The target is hydrogenase assembly protein HupF from Candidatus Aenigmatarchaeota archaeon: MCLSKPQKVLEVKGKRVLIEFEGAKKLVRSPFPVKKNDYVLCQNNVVVQKISKKTAMEMIREWKEMNQWIQKQK

The starting design is a 94-residue helical minibinder: SEDERAARYHLKKFERLADHYAKNPLEGDFSDENIRENIDFFRRLFEPLRKVSRDFAEELFRYALRMSRHYPRLRERVEELVEKKGFGRVIEEQ

In silico complex, binder last:
């Protein structure tokens, strides 16, 4: 996992937030309000930062491209 | 060459990430799982870069050390990897 791997908020249920990256889902806690379809960064199962969709999509694309390049080099 | 262009392209992305985290550190420290995932990623990226040139691999490690400077447990593991791969002098330059 890269330090900056963004997670998409799928669902908010009180203090708990369901997030997703590449199909992998995780339930975390958020000390501040977030909404469905927000993008966030997490540490130790806690949301620590909300990021823009534009920034998140750029990071996701860059992560995917680096992993694809690594795979091609086997 | 195409290999050098690809290596530079991906290193430039990694440099931007390293600079971001150096200037905007995330709150808290990484879990053991997150540390392992980051170390595995650095190792996997090192292999193809090293095949292109030692300089690209060295550049990767400079960025990894910069990225981890605010995270002592991650930094320790990054330094271990850098030394294991024979790039220990890069640690001293930091």
């Amino acid at each position: 996992m890269c330090l900056s791997k963004p997670q998409k908020v799928l669902e908010v249920k009180g203090k708990r937030v369901l997030i997703e990256f590449e199909g992998a889902k995780k339930l975390v806690r958020s000390p501040f309000p977030v909404k469905k379809n927000d993008y966030v960064l997490c540490q130790n199962n806690v949301v620590v930062q909300k990021i823009s969709k534009k920034t998140a999509m750029e990071m996701i694309r860059e992560w995917k491209e680096m992993n694809q390049w690594i795979q091609k080099q086997k | 060459s195409e290999d050098e262009r690809a290596a530079r392209y991906h290193l430039k992305k990694f440099e931007r990430l390293a600079d971001h985290y150096a200037k905007n550190p995330l709150e808290g420290d990484f879990s053991d799982e997150n540390i392992r995932e980051n170390i595995d990623f650095f190792r996997r990226l090192f292999e193809p870069l090293r095949k292109v040139s030692r300089d690209f691999a060295e550049e990767l490690f400079r960025y990894a050390l910069r990225m981890s400077r605010h995270y002592p447990r991650l930094r320790e593991r990054v330094e271990e990897l850098v030394e294991k791969k024979g790039f220990g002098r890069v640690i001293e330059e930091q």

The site on HupF combines the N-terminal loop (Met1 to Lys5), a strand-and-loop region (Leu41 to Gln49) and a helical face (Met59 to Gln73). That face offers acidic Glu62 and Glu65 beside hydrophobic Trp63, Met66, Trp69 and Ile70. The binder meets the site mainly with its first two helices and the loop between them. All structures and outcomes here are computed, with no experimental confirmation. Each variant is compared with its parent, the best design up to that point.

The first variant changes alanine 7 to glutamine, lysine 13 to arginine and leucine 49 to glutamate, and predicted affinity falls sharply. In the parent, Lys13 lies against target Glu62 and Met66 and forms a salt bridge with Glu65, while binder Leu49 rests on target Trp69, which Ala7 grazes. The variant cannot be placed reliably, so its contacts are unknown. A charge beside Trp69 is a plausible cost, but no mutation is isolated.

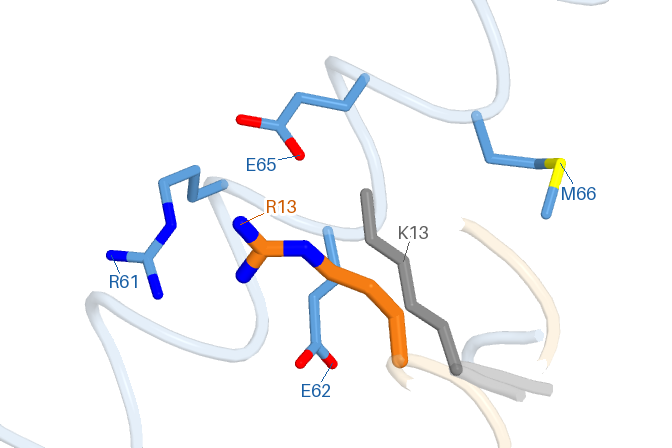
Lysine 13 to arginine, with the old side chain gray, the new one orange and target Arg61, Glu62, Glu65 and Met66 blue. These views use one predicted model apiece and draw its polar contacts as dashes; a bond that most other predictions lack is treated as absent in the text.

Changing tyrosine 9 to arginine, asparagine 38 to serine and arginine 44 to glutamine is predicted to improve binding. Position 9 loses its hydrogen bond to target Glu65. In helix 2, Ser38 keeps the bond to the target's Leu3 backbone but not to Met1, and Gln44 stays against target Ile70 while bonding to Lys74 instead of Asn67. Binder Leu17 and His20 gain contact with target Met66 and Met59, respectively. The credit cannot be divided, and all three mutations pass into the new parent.

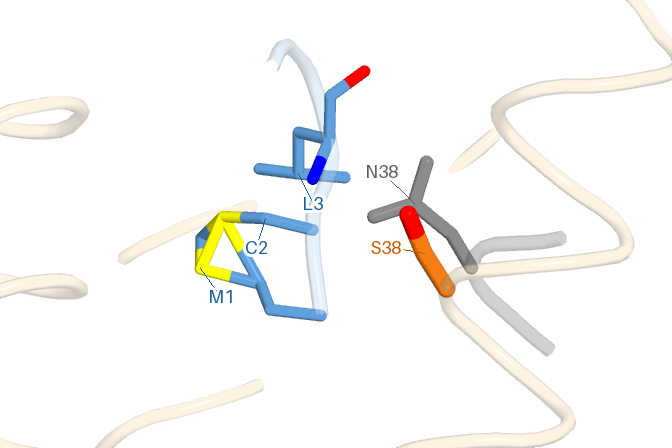
Asparagine 38 to serine, beside target Met1, Cys2 and Leu3.

With alanine 7 to valine in helix 1, the predicted effect is strongly negative. Valine presses against target Trp69, which alanine only brushes, but binder Lys13 and Leu17 both lose target Met66. The branched side chain probably shifts the helix, gaining local contact at the expense of the fit farther along.

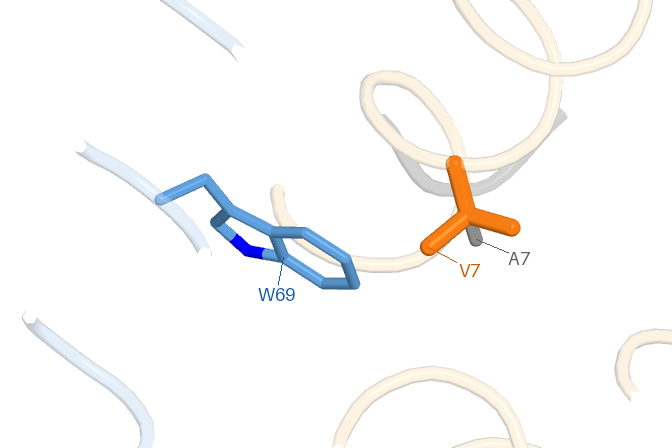
Alanine 7 to valine near target Trp69, with the old binder overlaid on the new pose.

Mutating phenylalanine 14 to isoleucine, also in helix 1, is predicted to impair binding. The ring sits against target Met66, whereas isoleucine only skims Met66 and Leu3. Binder Leu17 also loses target Met59 and Met66. Hydrophobicity alone seems insufficient here without the ring's reach or flat shape.

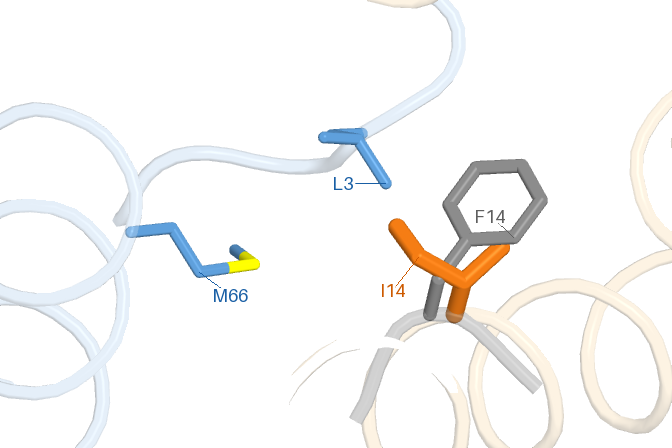
Phenylalanine 14 to isoleucine near target Leu3 and Met66, with the old binder overlaid on the new pose.

The next variant combines arginine 16 to leucine, leucine 26 to serine and serine 38 to asparagine, and predicted affinity falls steeply. Leu16 cannot replace arginine's salt bridge to target Glu62. In the loop, Ser26 hydrogen-bonds to target Gln43 and keeps Val48 but gives up Leu41 and Gln49. Binder Asn38 still bonds to the target's Leu3 backbone. The lost charge pair is a reasonable suspect, though it is not tested alone.

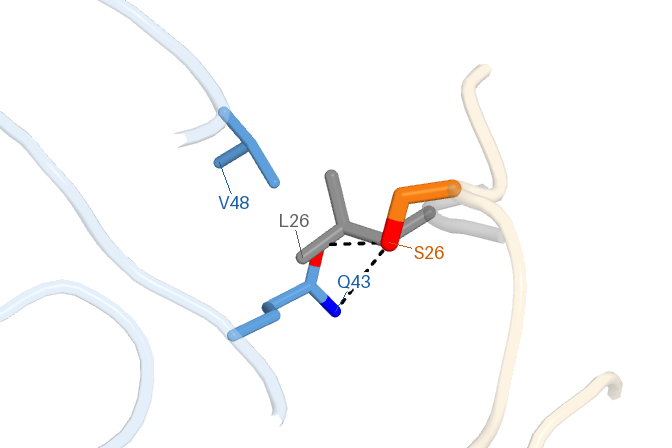
Leucine 26 to serine near target Gln43 and Val48, with the old binder overlaid on the new pose.

Proline 48 to valine in helix 2 leaves predicted affinity about the same. Valine preserves the contacts with target Trp69 and Gln73 and adds Ile70, while binder Gln44 loses Ile70. This looks like an even trade between compact nonpolar residues, and the parent keeps proline.

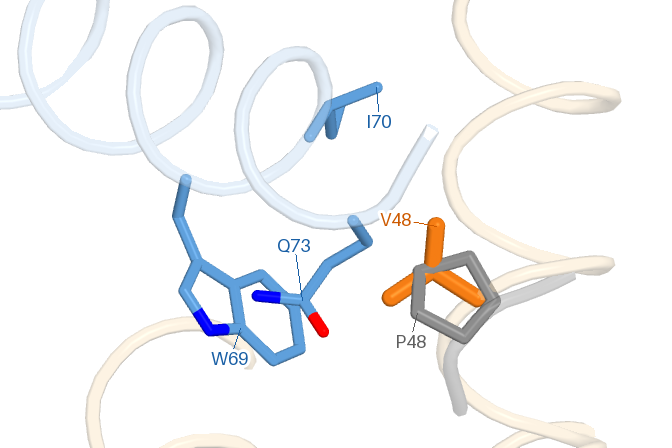
Proline 48 to valine, with target Trp69, Ile70 and Gln73.

For glutamine 44 to aspartate, the predicted effect is neutral. Aspartate still touches target Ile70 but loses the hydrogen bond to Lys74, and no salt bridge takes its place. That bond appears to contribute little, and the mutation is not carried forward.

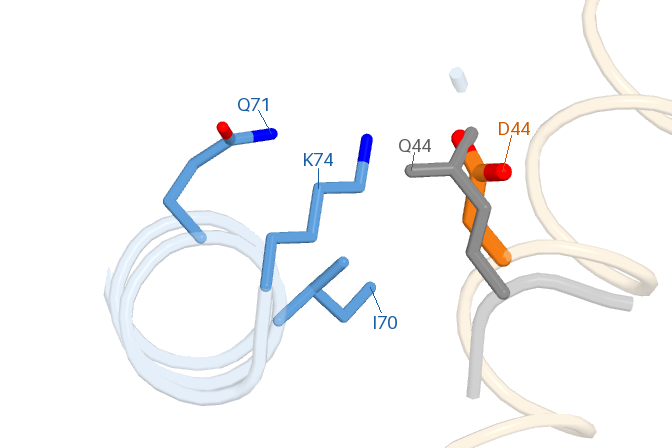
Glutamine 44 to aspartate, with target Ile70, Gln71 and Lys74.

Changing aspartate 29 to asparagine in the loop makes little difference to predicted binding. The residue's backbone hydrogen bond to target Gln43 gives way to a glancing contact. Neither that bond nor the negative charge seems essential, and the parent stands.

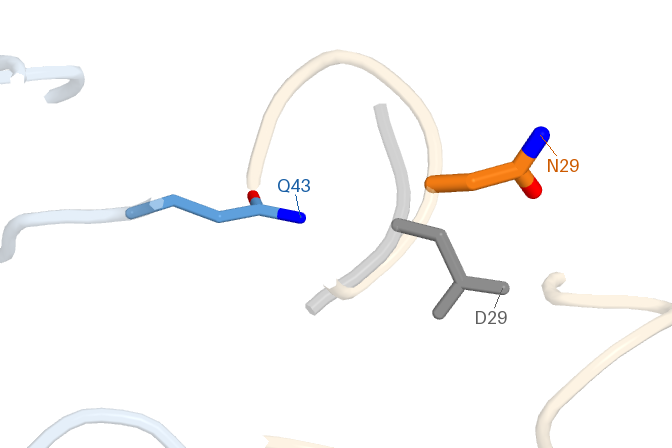
Aspartate 29 to asparagine, beside target Gln43.

With leucine 26 to alanine, predicted affinity holds roughly level. Leucine spans target Leu41, Gln43, Val48 and Gln49, while alanine reaches only Val48. Binder His20 and Asn24 pick up target Gln49, perhaps compensating. Lost bulk at position 26 is therefore unlikely to explain the earlier Ser26 variant by itself. Leu26 stays in the parent.

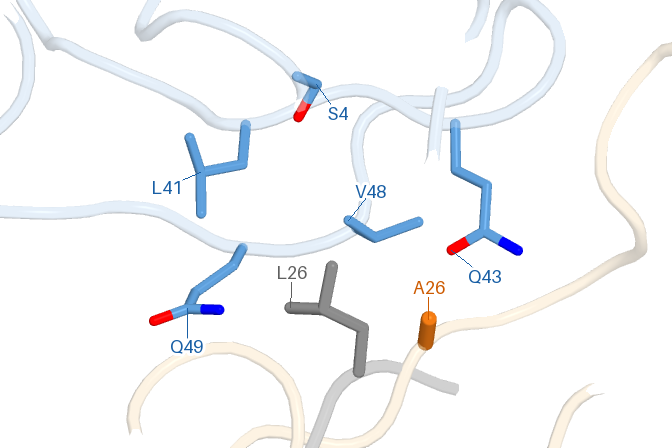
Leucine 26 to alanine, with target Ser4, Leu41, Gln43, Val48 and Gln49.

On mutating asparagine 34 to glutamate in helix 2, predicted affinity rises sharply. Asparagine bonds to the target's Leu3 backbone; glutamate instead bonds to the backbones of Met1 and Asn44 and lies against Met1 and Gln43. Its longer reach and carboxylate, a good hydrogen-bond acceptor, may suit bridging these two parts of the site. The surroundings also rearrange, with binder Leu17 gaining a main-chain hydrogen bond to the backbone of target Ser4 as binder Tyr21 loses its bond there. This variant becomes the parent.

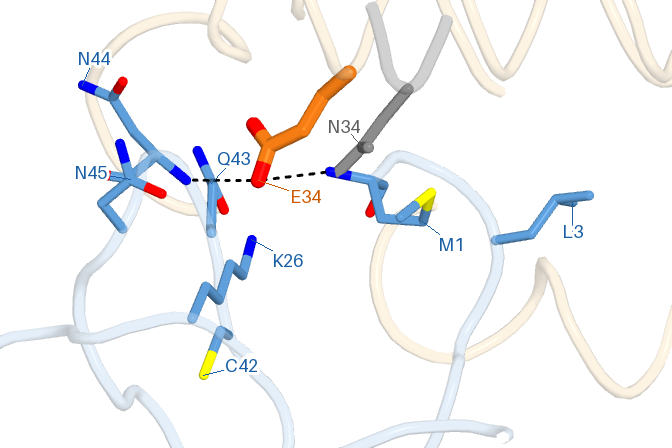
Asparagine 34 to glutamate, with target Met1, Leu3, Lys26, Gln43 and Asn44.

Together, alanine 18 to leucine, glutamate 34 to alanine and phenylalanine 41 to glutamine are predicted to impair binding severely. Leu18 finds no lasting partner, and Ala34 loses glutamate's hydrogen bonds. Phe41 in helix 2 nestles among target Leu3, Trp63, Met66 and Ile70, whereas Gln41 keeps only Leu3 and bonds to its backbone. Removing the polar bridge and the hydrophobic ring could each be costly, but their shares are unknown.

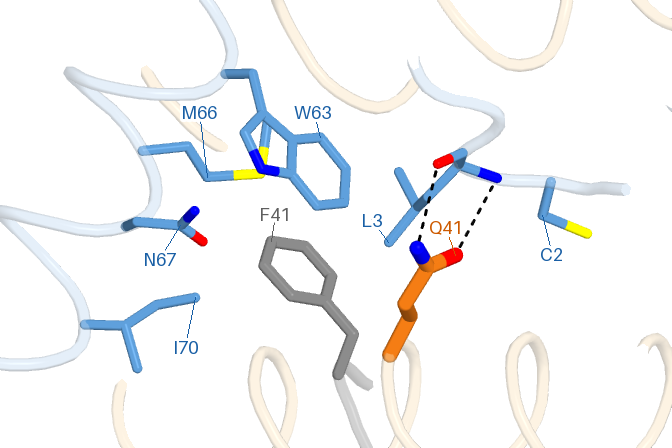
Phenylalanine 41 to glutamine, among target Leu3, Trp63, Met66 and Ile70.

Methionine 67 to tyrosine in helix 3 has a strongly negative predicted effect. Methionine fits against target Cys2, which tyrosine hardly reaches. Binder Leu17 loses its hydrogen bonds to target Ser4, and binder His20 loses target Leu41. The rigid ring probably cannot occupy the flexible chain's space without disturbing the fit around the target's N-terminus.

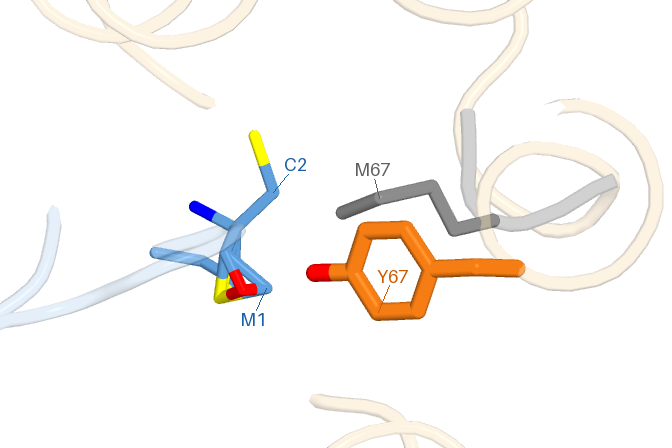
Methionine 67 to tyrosine, beside target Met1 and Cys2.

For histidine 10 to glutamine in helix 1, the predicted effect is positive. Histidine touches target Met66 and Trp69, and glutamine retains only Trp69. Other contacts also disappear, including the bond from binder Glu34 to the target's Met1 backbone, so the contacts do not explain the gain. Gln10 is carried into the new parent.

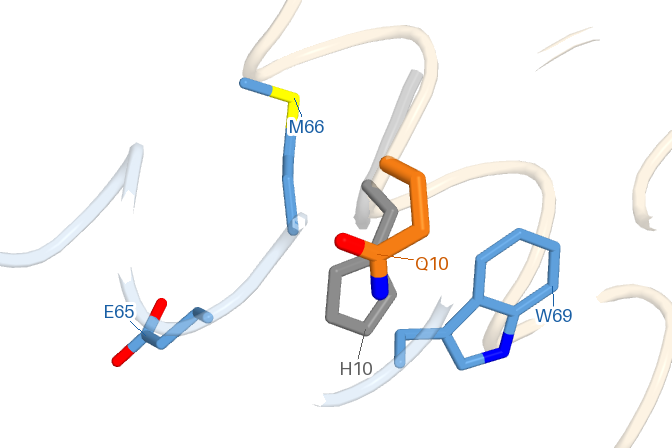
Histidine 10 to glutamine, with target Glu65, Met66 and Trp69.

With alanine 6 to glutamate, leucine 17 to isoleucine and aspartate 40 to glutamate, predicted affinity falls a long way. Glu6 makes fuller contact with target Trp69, and position 40 has no stable target contact in either form. Leu17 lies against target Leu3, Met59 and Trp63 and bonds to Ser4 through its backbone, but Ile17 retains only Trp63. Branching nearer the backbone may spoil this fit, although the accompanying mutations cannot be ruled out.

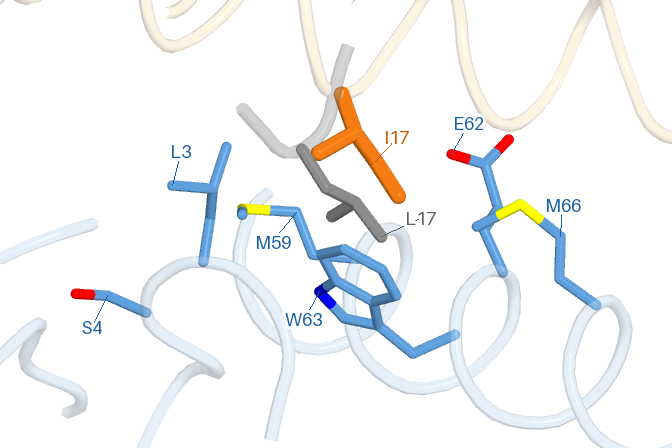
Leucine 17 to isoleucine, among target Leu3, Ser4, Met59 and Trp63.

Combining tyrosine 21 to phenylalanine, lysine 51 to arginine and methionine 67 to glycine is predicted to impair binding. Tyr21 in helix 1 touches target Cys2, Leu3 and Gln43 and hydrogen-bonds to the Cys42 backbone. Phe21 lacks that bond and lies against target Leu3, Ser4 and Met59. Gly67 gives up target Cys2, while position 51 remains at the fringe of target Gln73. The contacts point toward positions 21 and 67 without separating them.

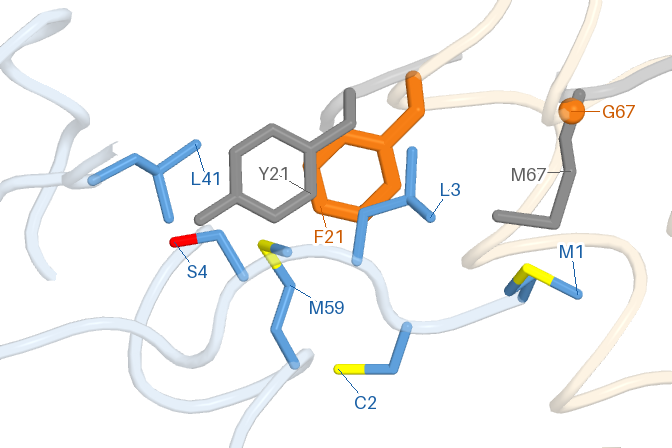
Tyrosine 21 to phenylalanine and methionine 67 to glycine near target Cys2, Leu3, Ser4 and Met59, with the old binder overlaid on the new pose.

When tyrosine 21 to phenylalanine is made alone, predicted affinity falls. The ring moves to target Leu41 and Met59, the bond to Cys42 is gone, and binder Leu17 again loses its bonds to target Ser4. Since only a hydroxyl is removed, that group probably holds the ring in place and supports the neighboring backbone contacts.

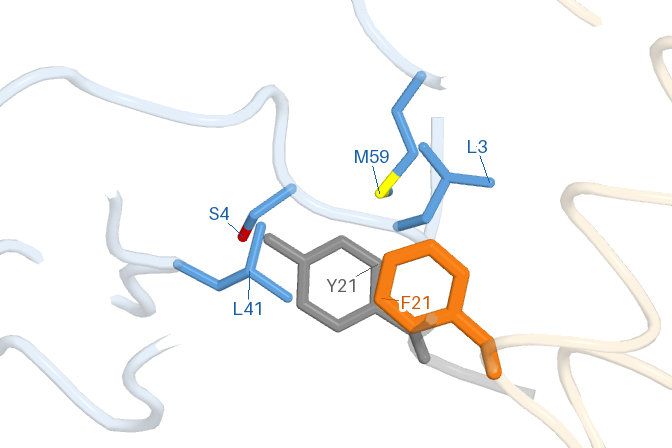
Tyrosine 21 to phenylalanine near target Leu3, Ser4, Leu41 and Met59, with the old binder overlaid on the new pose.

Phenylalanine 30 to glutamine in the loop has a negative predicted effect. The ring covers target Met1, Cys2 and Gln43, while glutamine keeps only Met1. Binder Leu17 also loses target Trp63 and its bonds to Ser4. A broad nonpolar surface here seems to help seat the target's N-terminus.

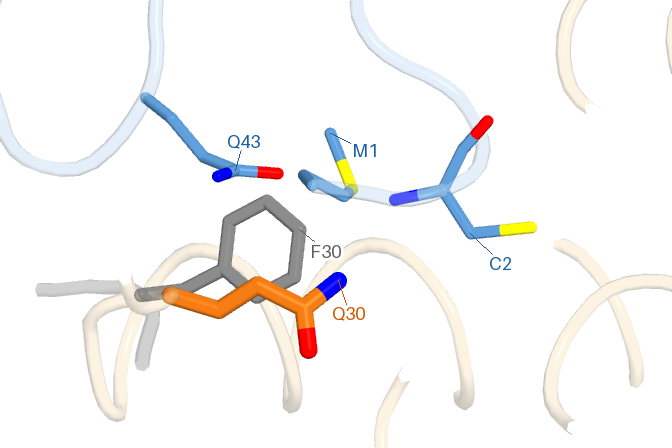
Phenylalanine 30 to glutamine, beside target Met1, Cys2 and Gln43.

The best design overall carries tyrosine 9 to arginine, histidine 10 to glutamine, asparagine 34 to glutamate, asparagine 38 to serine and arginine 44 to glutamine. Its predicted affinity is far above that of the start, and its interface is modelled with confidence.

Its sequence is: SEDERAARRQLKKFERLADHYAKNPLEGDFSDEEIRESIDFFRQLFEPLRKVSRDFAEELFRYALRMSRHYPRLRERVEELVEKKGFGRVIEEQ

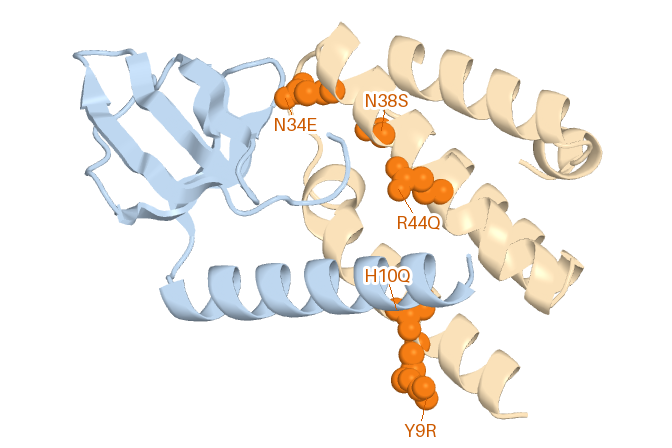
The final complex, with the target pale blue, the binder pale orange and side chains that differ from the start as orange spheres.

Against HupF, the predictions favor a binder that surrounds the target's N-terminal residues with nonpolar side chains and hydrogen-bonds to the nearby backbone. Single mutations give the clearest support for binder Glu34, which reaches the target's Asn44 backbone and, in the final model, pairs with Lys26, and for binder Tyr21, whose hydroxyl meets target Cys42. They also favor aromatic rings at binder positions 14 and 30 and flexible methionine at 67.

Along the target helix, the favored arrangement has binder Leu17 and Phe41 linking target Leu3 to Trp63, binder Leu49 against target Trp69, and binder Lys13 and Arg16 pairing with target Glu65 and Glu62. Support for these, and for small, polar Ser38 on the binder, comes only from combined mutations. Glutamine is preferred to histidine at binder position 10 for no evident structural reason, while positions 26, 29, 44 and 48 tolerate the single substitutions tried.

The predictions argue against valine at binder position 7, isoleucine at 14, glutamine at 30, tyrosine at 67 and removing the Tyr21 hydroxyl. They also counsel caution with any mutation that separates the backbone of binder Leu17 from target Ser4, a loss that repeatedly accompanies weaker predicted binding.